Student: The target is a RimJ/RimL family protein N-acetyltransferase from Bacteroidota: MTLTTERLILEQPTAADFQRFYEIYGDPETNAFNPYGGMSYERANTIFPEILSHWDIHDFGLWKIKTKEFPDRTIGFGGLSWKKYILEDRLNLGYRLDTAAWGKGFATELANNAITYGFNTLNKPEIFAIVRPANKPSIHVLEKCRFDHVGYLDDFPGLEKSLIYKLQRKA

The starting minibinder is: MEEGFSKSELKAARAYAEKMMKKFAPKFEEVKKKMSPEEFEKYLKQQYKEAYDGYLYVLKNPFYA

This is the structural model for those sequences.
Amino acid sequence: MTLTTERLILEQPTAADFQRFYEIYGDPETNAFNPYGGMSYERANTIFPEILSHWDIHDFGLWKIKTKEFPDRTIGFGGLSWKKYILEDRLNLGYRLDTAAWGKGFATELANNAITYGFNTLNKPEIFAIVRPANKPSIHVLEKCRFDHVGYLDDFPGLEKSLIYKLQRKA
Amino acid sequence: MEEGFSKSELKAARAYAEKMMKKFAPKFEEVKKKMSPEEFEKYLKQQYKEAYDGYLYVLKNPFYA
């Protein structure tokens, strides 16, 4: 499956995308707001097959993200997936872009596309996101997309709680 | 739940929980004064469990905004 936005190409990942996934999620700079740093290779080998399996099971999931300007290079991953929030699964918006892609409005562009997809194609009533409080750029993305801060997740015990944001579909 | 994690990852979760127990030891000494020895042991086990489970949760659910 392939979708486009003004500047982005969003595609279903394949097994061939593993190395690029690991480069992005394993890079400490790309993951500067994760208290545990970049994802280990071992963890990436577990998580990436789950991204592929999510697509097989649900017919949606995280996209690999490319630009129309440089369509041969994946700049990140992001989109909608089911994620456990305490006791409940929620439709979750997540994204991670290579540092070279930061500051260009790509996360906002991805998020707006994901919102439209979740509400109109998946016909879901609401979308959630979790963001580290120190990640001010990502908080601004969520606010620009009209998400509301609705709570906290104690996902890093002993550290500041993550912020839970929610966007509800308008009738 | 430990299902779907390697021995190395479970070891890291234990190491993280131990690190957090050491980091908050001064707080735990204050809490100790407010409860029985049995209540305090249960409190410490719960604190360890929360740190351990939290570590594994983040590994399993990495897709933040």

Where do they meet?

Tutor: Every structure and outcome here is computed, and none comes from a binding measurement. The binder's C-terminal loop, Asn61 to Ala65, lies against target strands carrying Lys83, Asn92, Tyr95 and Ile130. Its helices face the target's Tyr36 and the loop from Asp154 to Leu159, while its N-terminal region meets the target's Glu42 and Arg43.

Student: What does glutamate in place of the binder's Lys23 do?

Tutor: It is computed to be strongly unfavorable. Lys23, in the first helix, only grazes the target's Leu159, yet the mutant has no reliable pose. The charge reversal may matter, but that faint contact cannot explain the result.

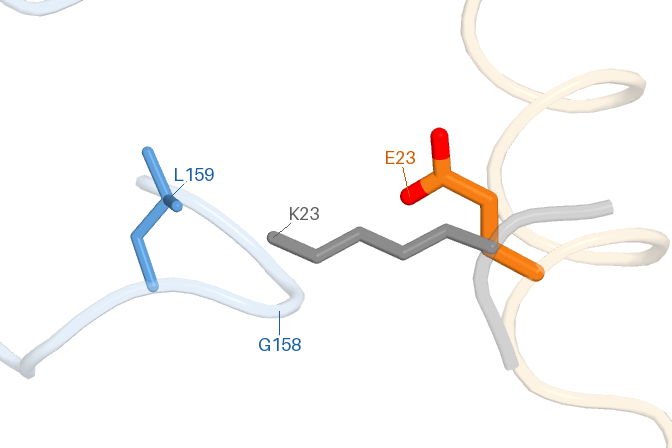
Glutamate in place of Lys23 near Gly158 and Leu159, with the old side chain gray, the new one orange and target residues blue. Dashes in these pictures mark polar contacts in a single prediction; the text counts only contacts that most of the models share.

Student: And arginine in place of Tyr55, with histidine in place of Tyr64?

Tutor: The pair is computed to be very unfavorable. In the parent sequence, Tyr55 of the second helix rests against the target's Tyr36. Tyr64 contacts the target's Ile130 and Phe156 and hydrogen-bonds to Asp155, Tyr95 and Arg96. No dependable pose remains, and either replacement could be responsible.

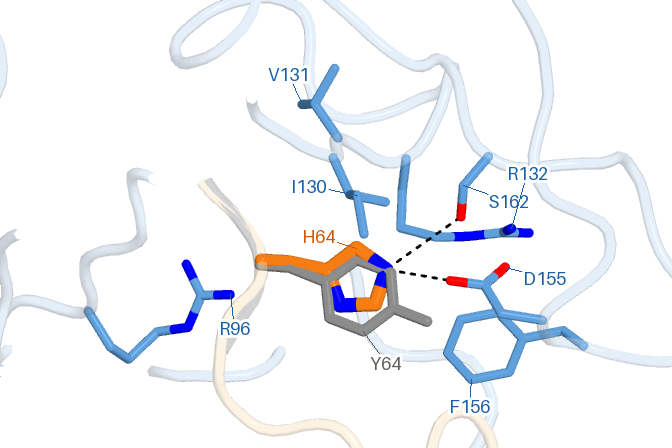
Histidine in place of Tyr64, with the target's Arg96, Ile130, Asp155 and Phe156.

Student: How about glutamine in place of Asn61?

Tutor: That too is computed to be highly unfavorable. Asn61 touches the target's Lys83 and hydrogen-bonds to it through its own backbone, while the mutant cannot be placed with confidence. Asparagine often stabilizes turns, so the longer amide may disturb the loop's shape.

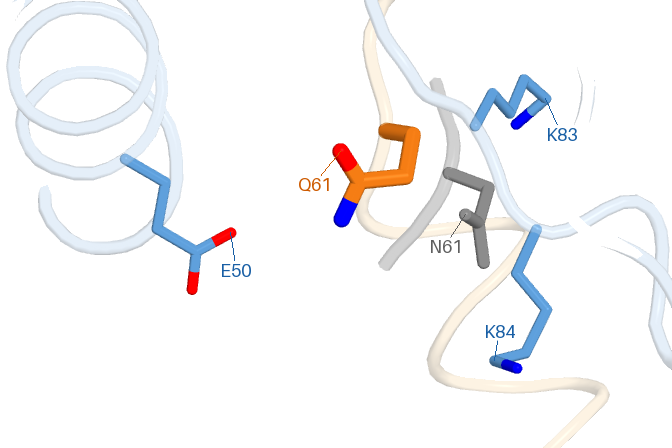
Glutamine in place of Asn61, with the target's Glu50, Lys83 and Lys84.

Student: What about glutamine in place of Phe24?

Tutor: This replacement is computed to be favorable, and the mutant becomes the parent sequence. Both side chains lie against the target's Gly158, which the binder's Met20 now reaches too. Perhaps losing the ring lets the first helix settle against that loop.

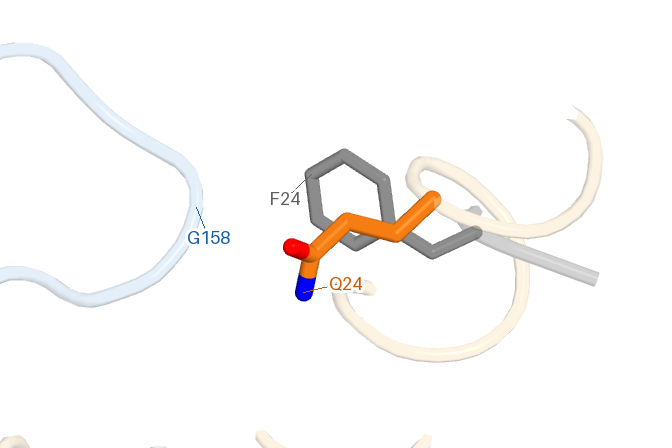
Glutamine in place of Phe24, beside the target's Gly158.

Student: Does alanine in place of Ser8 matter?

Tutor: It is computed to be neutral and is not kept. Ser8, in the first helix, merely brushes the target's Glu42, and alanine makes no lasting contact, so the hydroxyl seems dispensable.

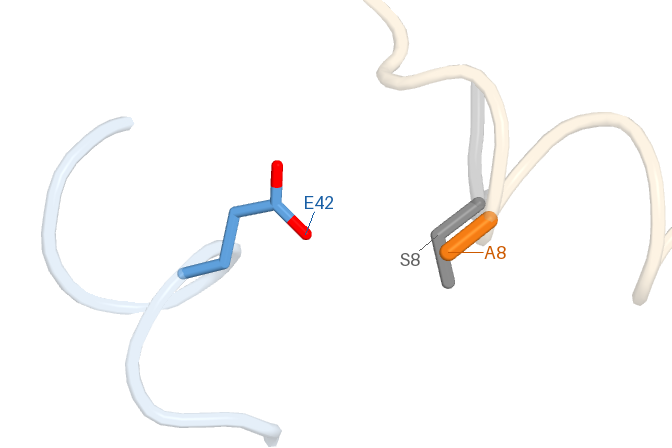
Alanine in place of Ser8, near the target's Glu42.

Student: And asparagine in place of Tyr16?

Tutor: Computed to be favorable, it joins Gln24 in the parent sequence. Tyr16, also in the first helix, lies against the target's Tyr36 and hydrogen-bonds to the backbone of Pro157. Asparagine keeps the Tyr36 contact and hydrogen-bonds there instead, while the binder's Glu50 gains contact with Pro157. That rearrangement may account for the gain.

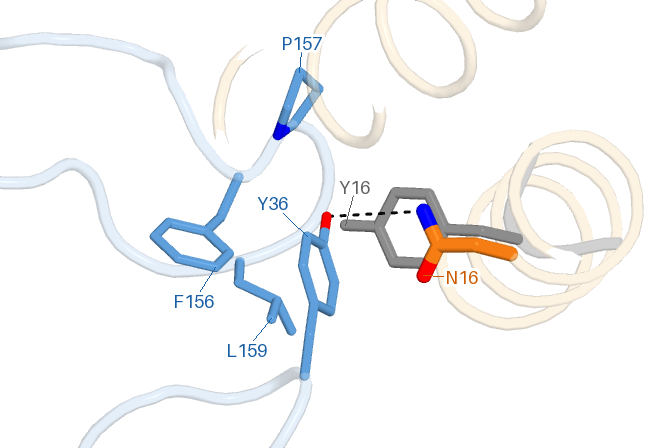
Asparagine in place of Tyr16, with the target's Tyr36, Phe156, Pro157 and Leu159.

Student: What happens with phenylalanine in place of Tyr64?

Tutor: The computed effect is negligible, so tyrosine stays. The hydrogen bonds to the target's Asp155 and Arg96 go, but the ring still meets Ile130 and Phe156, and the backbone still pairs with Tyr95. Those retained contacts apparently matter more than the hydroxyl.

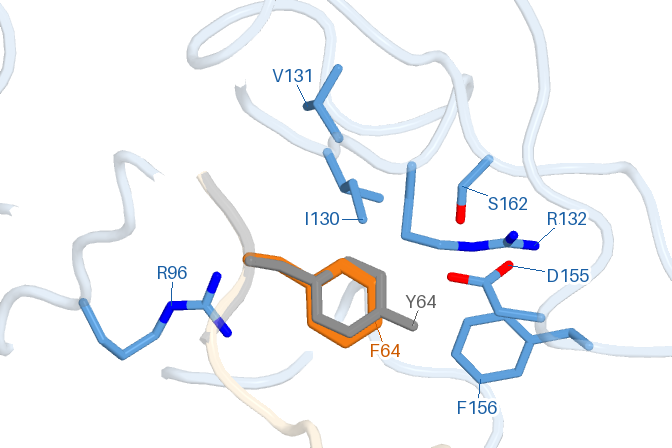
Phenylalanine in place of Tyr64, with the target's Ile130, Asp155 and Phe156.

Student: What of threonine in place of Ser8, with arginine in place of Tyr55?

Tutor: Together they are computed to be markedly unfavorable. Threonine skims the target's Glu42 as serine does, and arginine still meets Tyr36. The binder's Phe63 gains contact with the target's Phe21 and Lys83, but Asn61 loses its hydrogen bond to Lys83. Arg55 is suspect, appearing in both this mutant and an earlier poor one, though never alone.

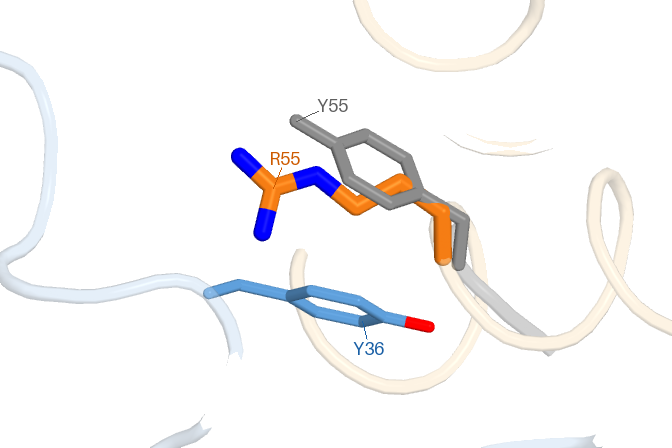
Arginine in place of Tyr55, beside the target's Tyr36.

Student: And aspartate in place of Lys60?

Tutor: It is computed to be unfavorable by a wide margin, leaving no trustworthy pose. Lys60 ends the second helix, lightly touching the target's Arg43, Ile47 and Glu50. Aspartate might repel that glutamate or weaken the helix.

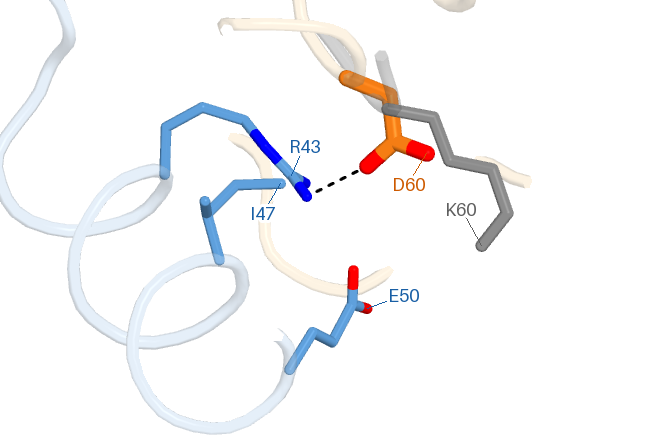
Aspartate in place of Lys60, with the target's Arg43, Ile47 and Glu50.

Student: How does tryptophan in place of Asn16 fare?

Tutor: It is computed to make little difference, and asparagine remains. Tryptophan gives up the hydrogen bond to the target's Tyr36 but still leans on that ring and reaches Leu159. Added nonpolar contact may offset the lost bond, so small size alone cannot explain asparagine's advantage over tyrosine.

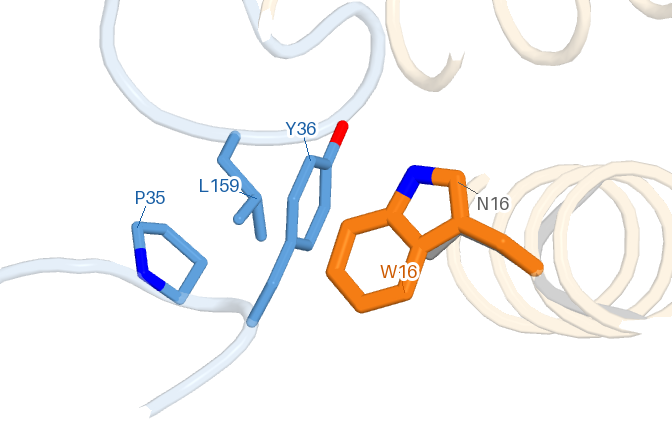
Tryptophan in place of Asn16, with the target's Pro35, Tyr36 and Leu159.

Student: What about phenylalanine in place of Tyr55, with asparagine in place of Ala65?

Tutor: The combination is computed to be strongly unfavorable. Ala65 nestles against the target's Tyr95 and Leu142. Asparagine adds hydrogen bonds to the backbones of Leu93, Tyr95 and Ile130 but loses Leu142. The pose shifts, with binder position 55 moving from the target's Tyr36 to Ile86 and the N-terminal loop losing its hold on Glu42 and Arg43. The extra bonds apparently cannot compensate, though neither replacement can be singled out.

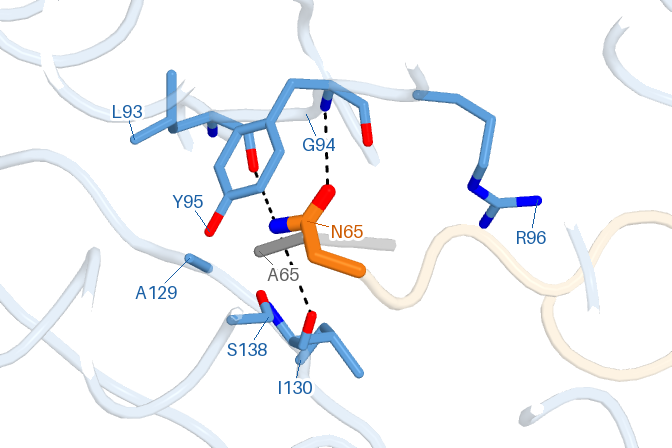
Asparagine in place of Ala65, with the target's Leu93, Gly94, Tyr95 and Ile130.

Student: And methionine in place of Glu9?

Tutor: This is computed to be heavily unfavorable. Glu9, in the first helix, forms a salt bridge with the target's Arg43, despite the like charge of Glu42 nearby. Methionine meets the target's Tyr36 instead, in a shifted pose where the binder's Gly4, Phe5 and Ser6 lose their contacts. The bridge probably anchors this end.

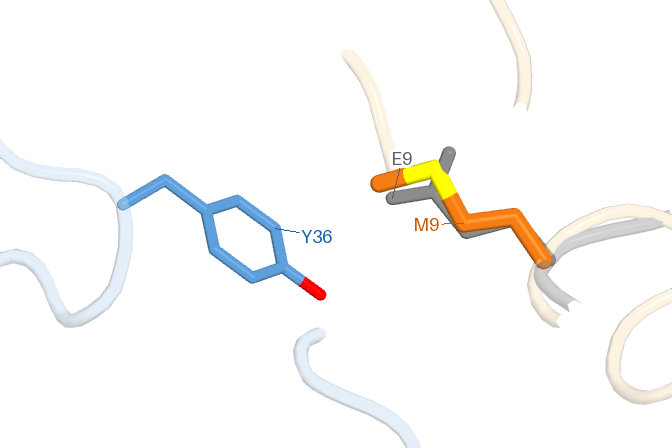
Methionine in place of Glu9 near the target's Tyr36, with the old binder laid onto the new pose.

Student: What comes of proline in place of Gly4, with phenylalanine in place of Tyr57?

Tutor: That mutant is computed to be very unfavorable. Proline preserves Gly4's backbone hydrogen bond to the target's Arg43. Phenylalanine, in the second helix, still contacts the target's Leu153 and Asp155 but has no hydroxyl for the backbone of Lys84. The binder's Tyr64 also loses its bond to Arg96. The missing hydroxyl is a plausible cause, but so is proline's rigidity.

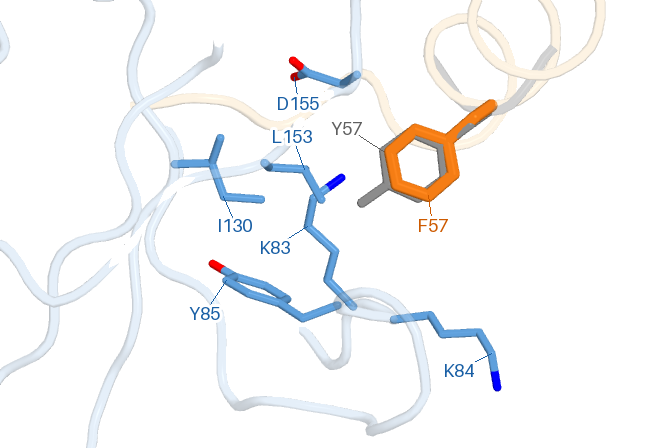
Phenylalanine in place of Tyr57, with the target's Lys84, Leu153 and Asp155.

Student: And leucine in place of Asn16, with methionine in place of Lys23?

Tutor: These are computed to be sharply unfavorable together. Leucine trades the target's Tyr36 for Asp154, a poor partner for a nonpolar group, and methionine loses the lysine's contact with Leu159. The pose shifts and the N-terminal contacts go. Their separate contributions are unknown.

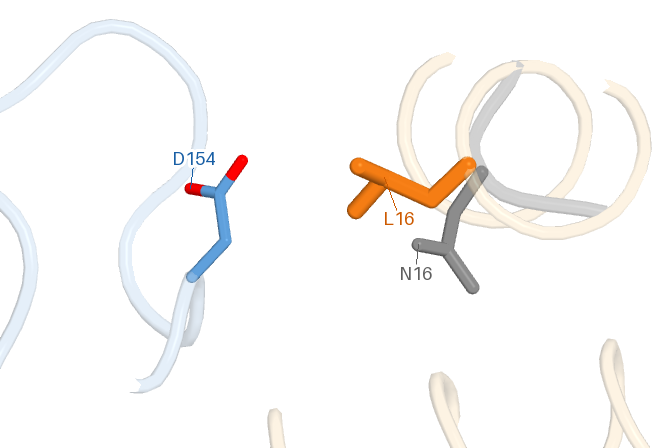
Leucine in place of Asn16 near the target's Asp154, with the old binder laid onto the new pose.

Student: What does phenylalanine in place of Gly54 do?

Tutor: It is computed to be unfavorable, though less severely. Gly54, in the second helix, just skirts the target's Asp155 and Pro157. The ring reaches Ile86, Leu153 and Asp155, but the binder's Asn16 loses contact with Tyr36 and Ser6 its bond to Glu42. The bulk probably pushes the binder out of position.

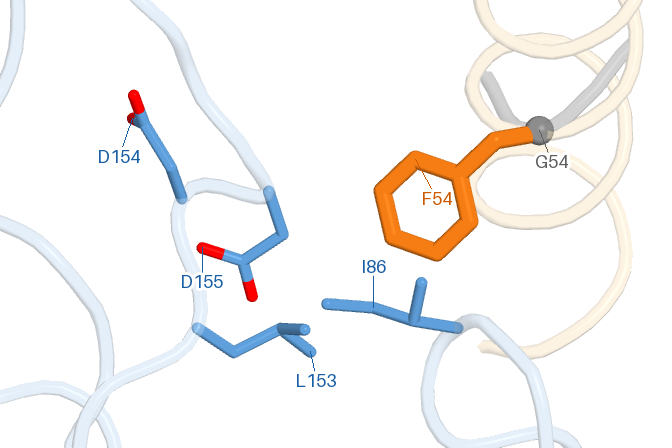
Phenylalanine in place of Gly54 near the target's Ile86, Leu153 and Asp155, with the old binder laid onto the new pose.

Student: And arginine in place of the binder's Glu50, with phenylalanine in place of Ala51?

Tutor: The pair is computed to be favorable and is kept. Both sit in the second helix. Glu50 faces the like charge of the target's Asp154, whereas arginine forms a salt bridge with it. Phenylalanine rests against Pro157, which alanine hardly reaches. Either could supply the gain, which comes even though the binder's Lys23 and Gln24 lose their contacts and Tyr64 its bond to Arg96.

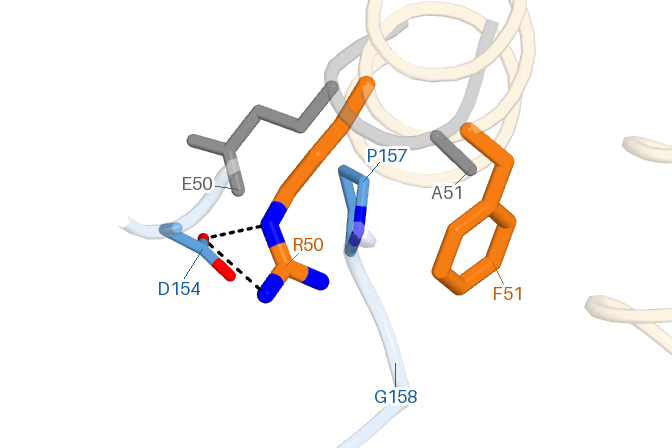
Arginine in place of Glu50 and phenylalanine in place of Ala51, with the target's Asp154, Pro157 and Gly158.

Student: Which design comes out best overall?

Tutor: That last mutant, carrying Asn16, Gln24, Arg50 and Phe51, is predicted to be far better than the start, with a confidently modelled interface: MEEGFSKSELKAARANAEKMMKKQAPKFEEVKKKMSPEEFEKYLKQQYKRFYDGYLYVLKNPFYA

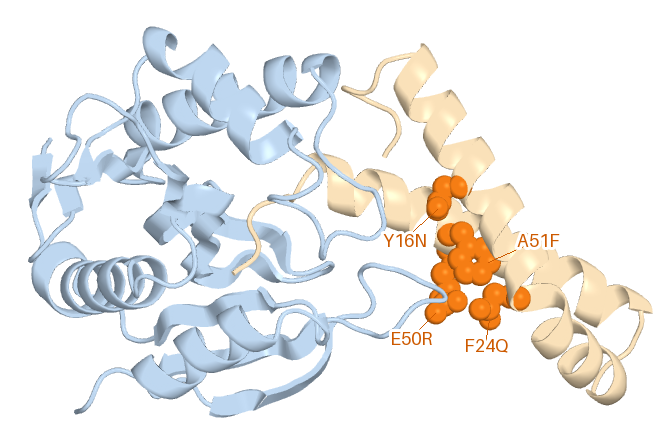
The final complex, with the target pale blue, the binder pale orange and side chains that differ from the start as orange spheres.

Student: So what does this target want from a binder?

Tutor: The predictions favor a C-terminal loop that hydrogen-bonds to the target's strands through its backbone. It keeps Asn61, Phe63 against the target's Tyr25, Ile47 and Ile51, tyrosine or phenylalanine at 64, and little Ala65 beside Leu142. At the other end, they favor acidic Glu9 opposite the target's Arg43.

Along the binder's helices, they favor asparagine or tryptophan at 16, glutamine over phenylalanine at 24, and positive Arg50 paired with aromatic Phe51 facing the target's Asp154 and Pro157. Tyr55 and Tyr57 are safest retained, although they are only ever replaced alongside other residues. The predictions argue against acidic residues at 23 and 60, a longer amide at 61, a bulky ring at 54, and new contacts that come at the cost of the original pose.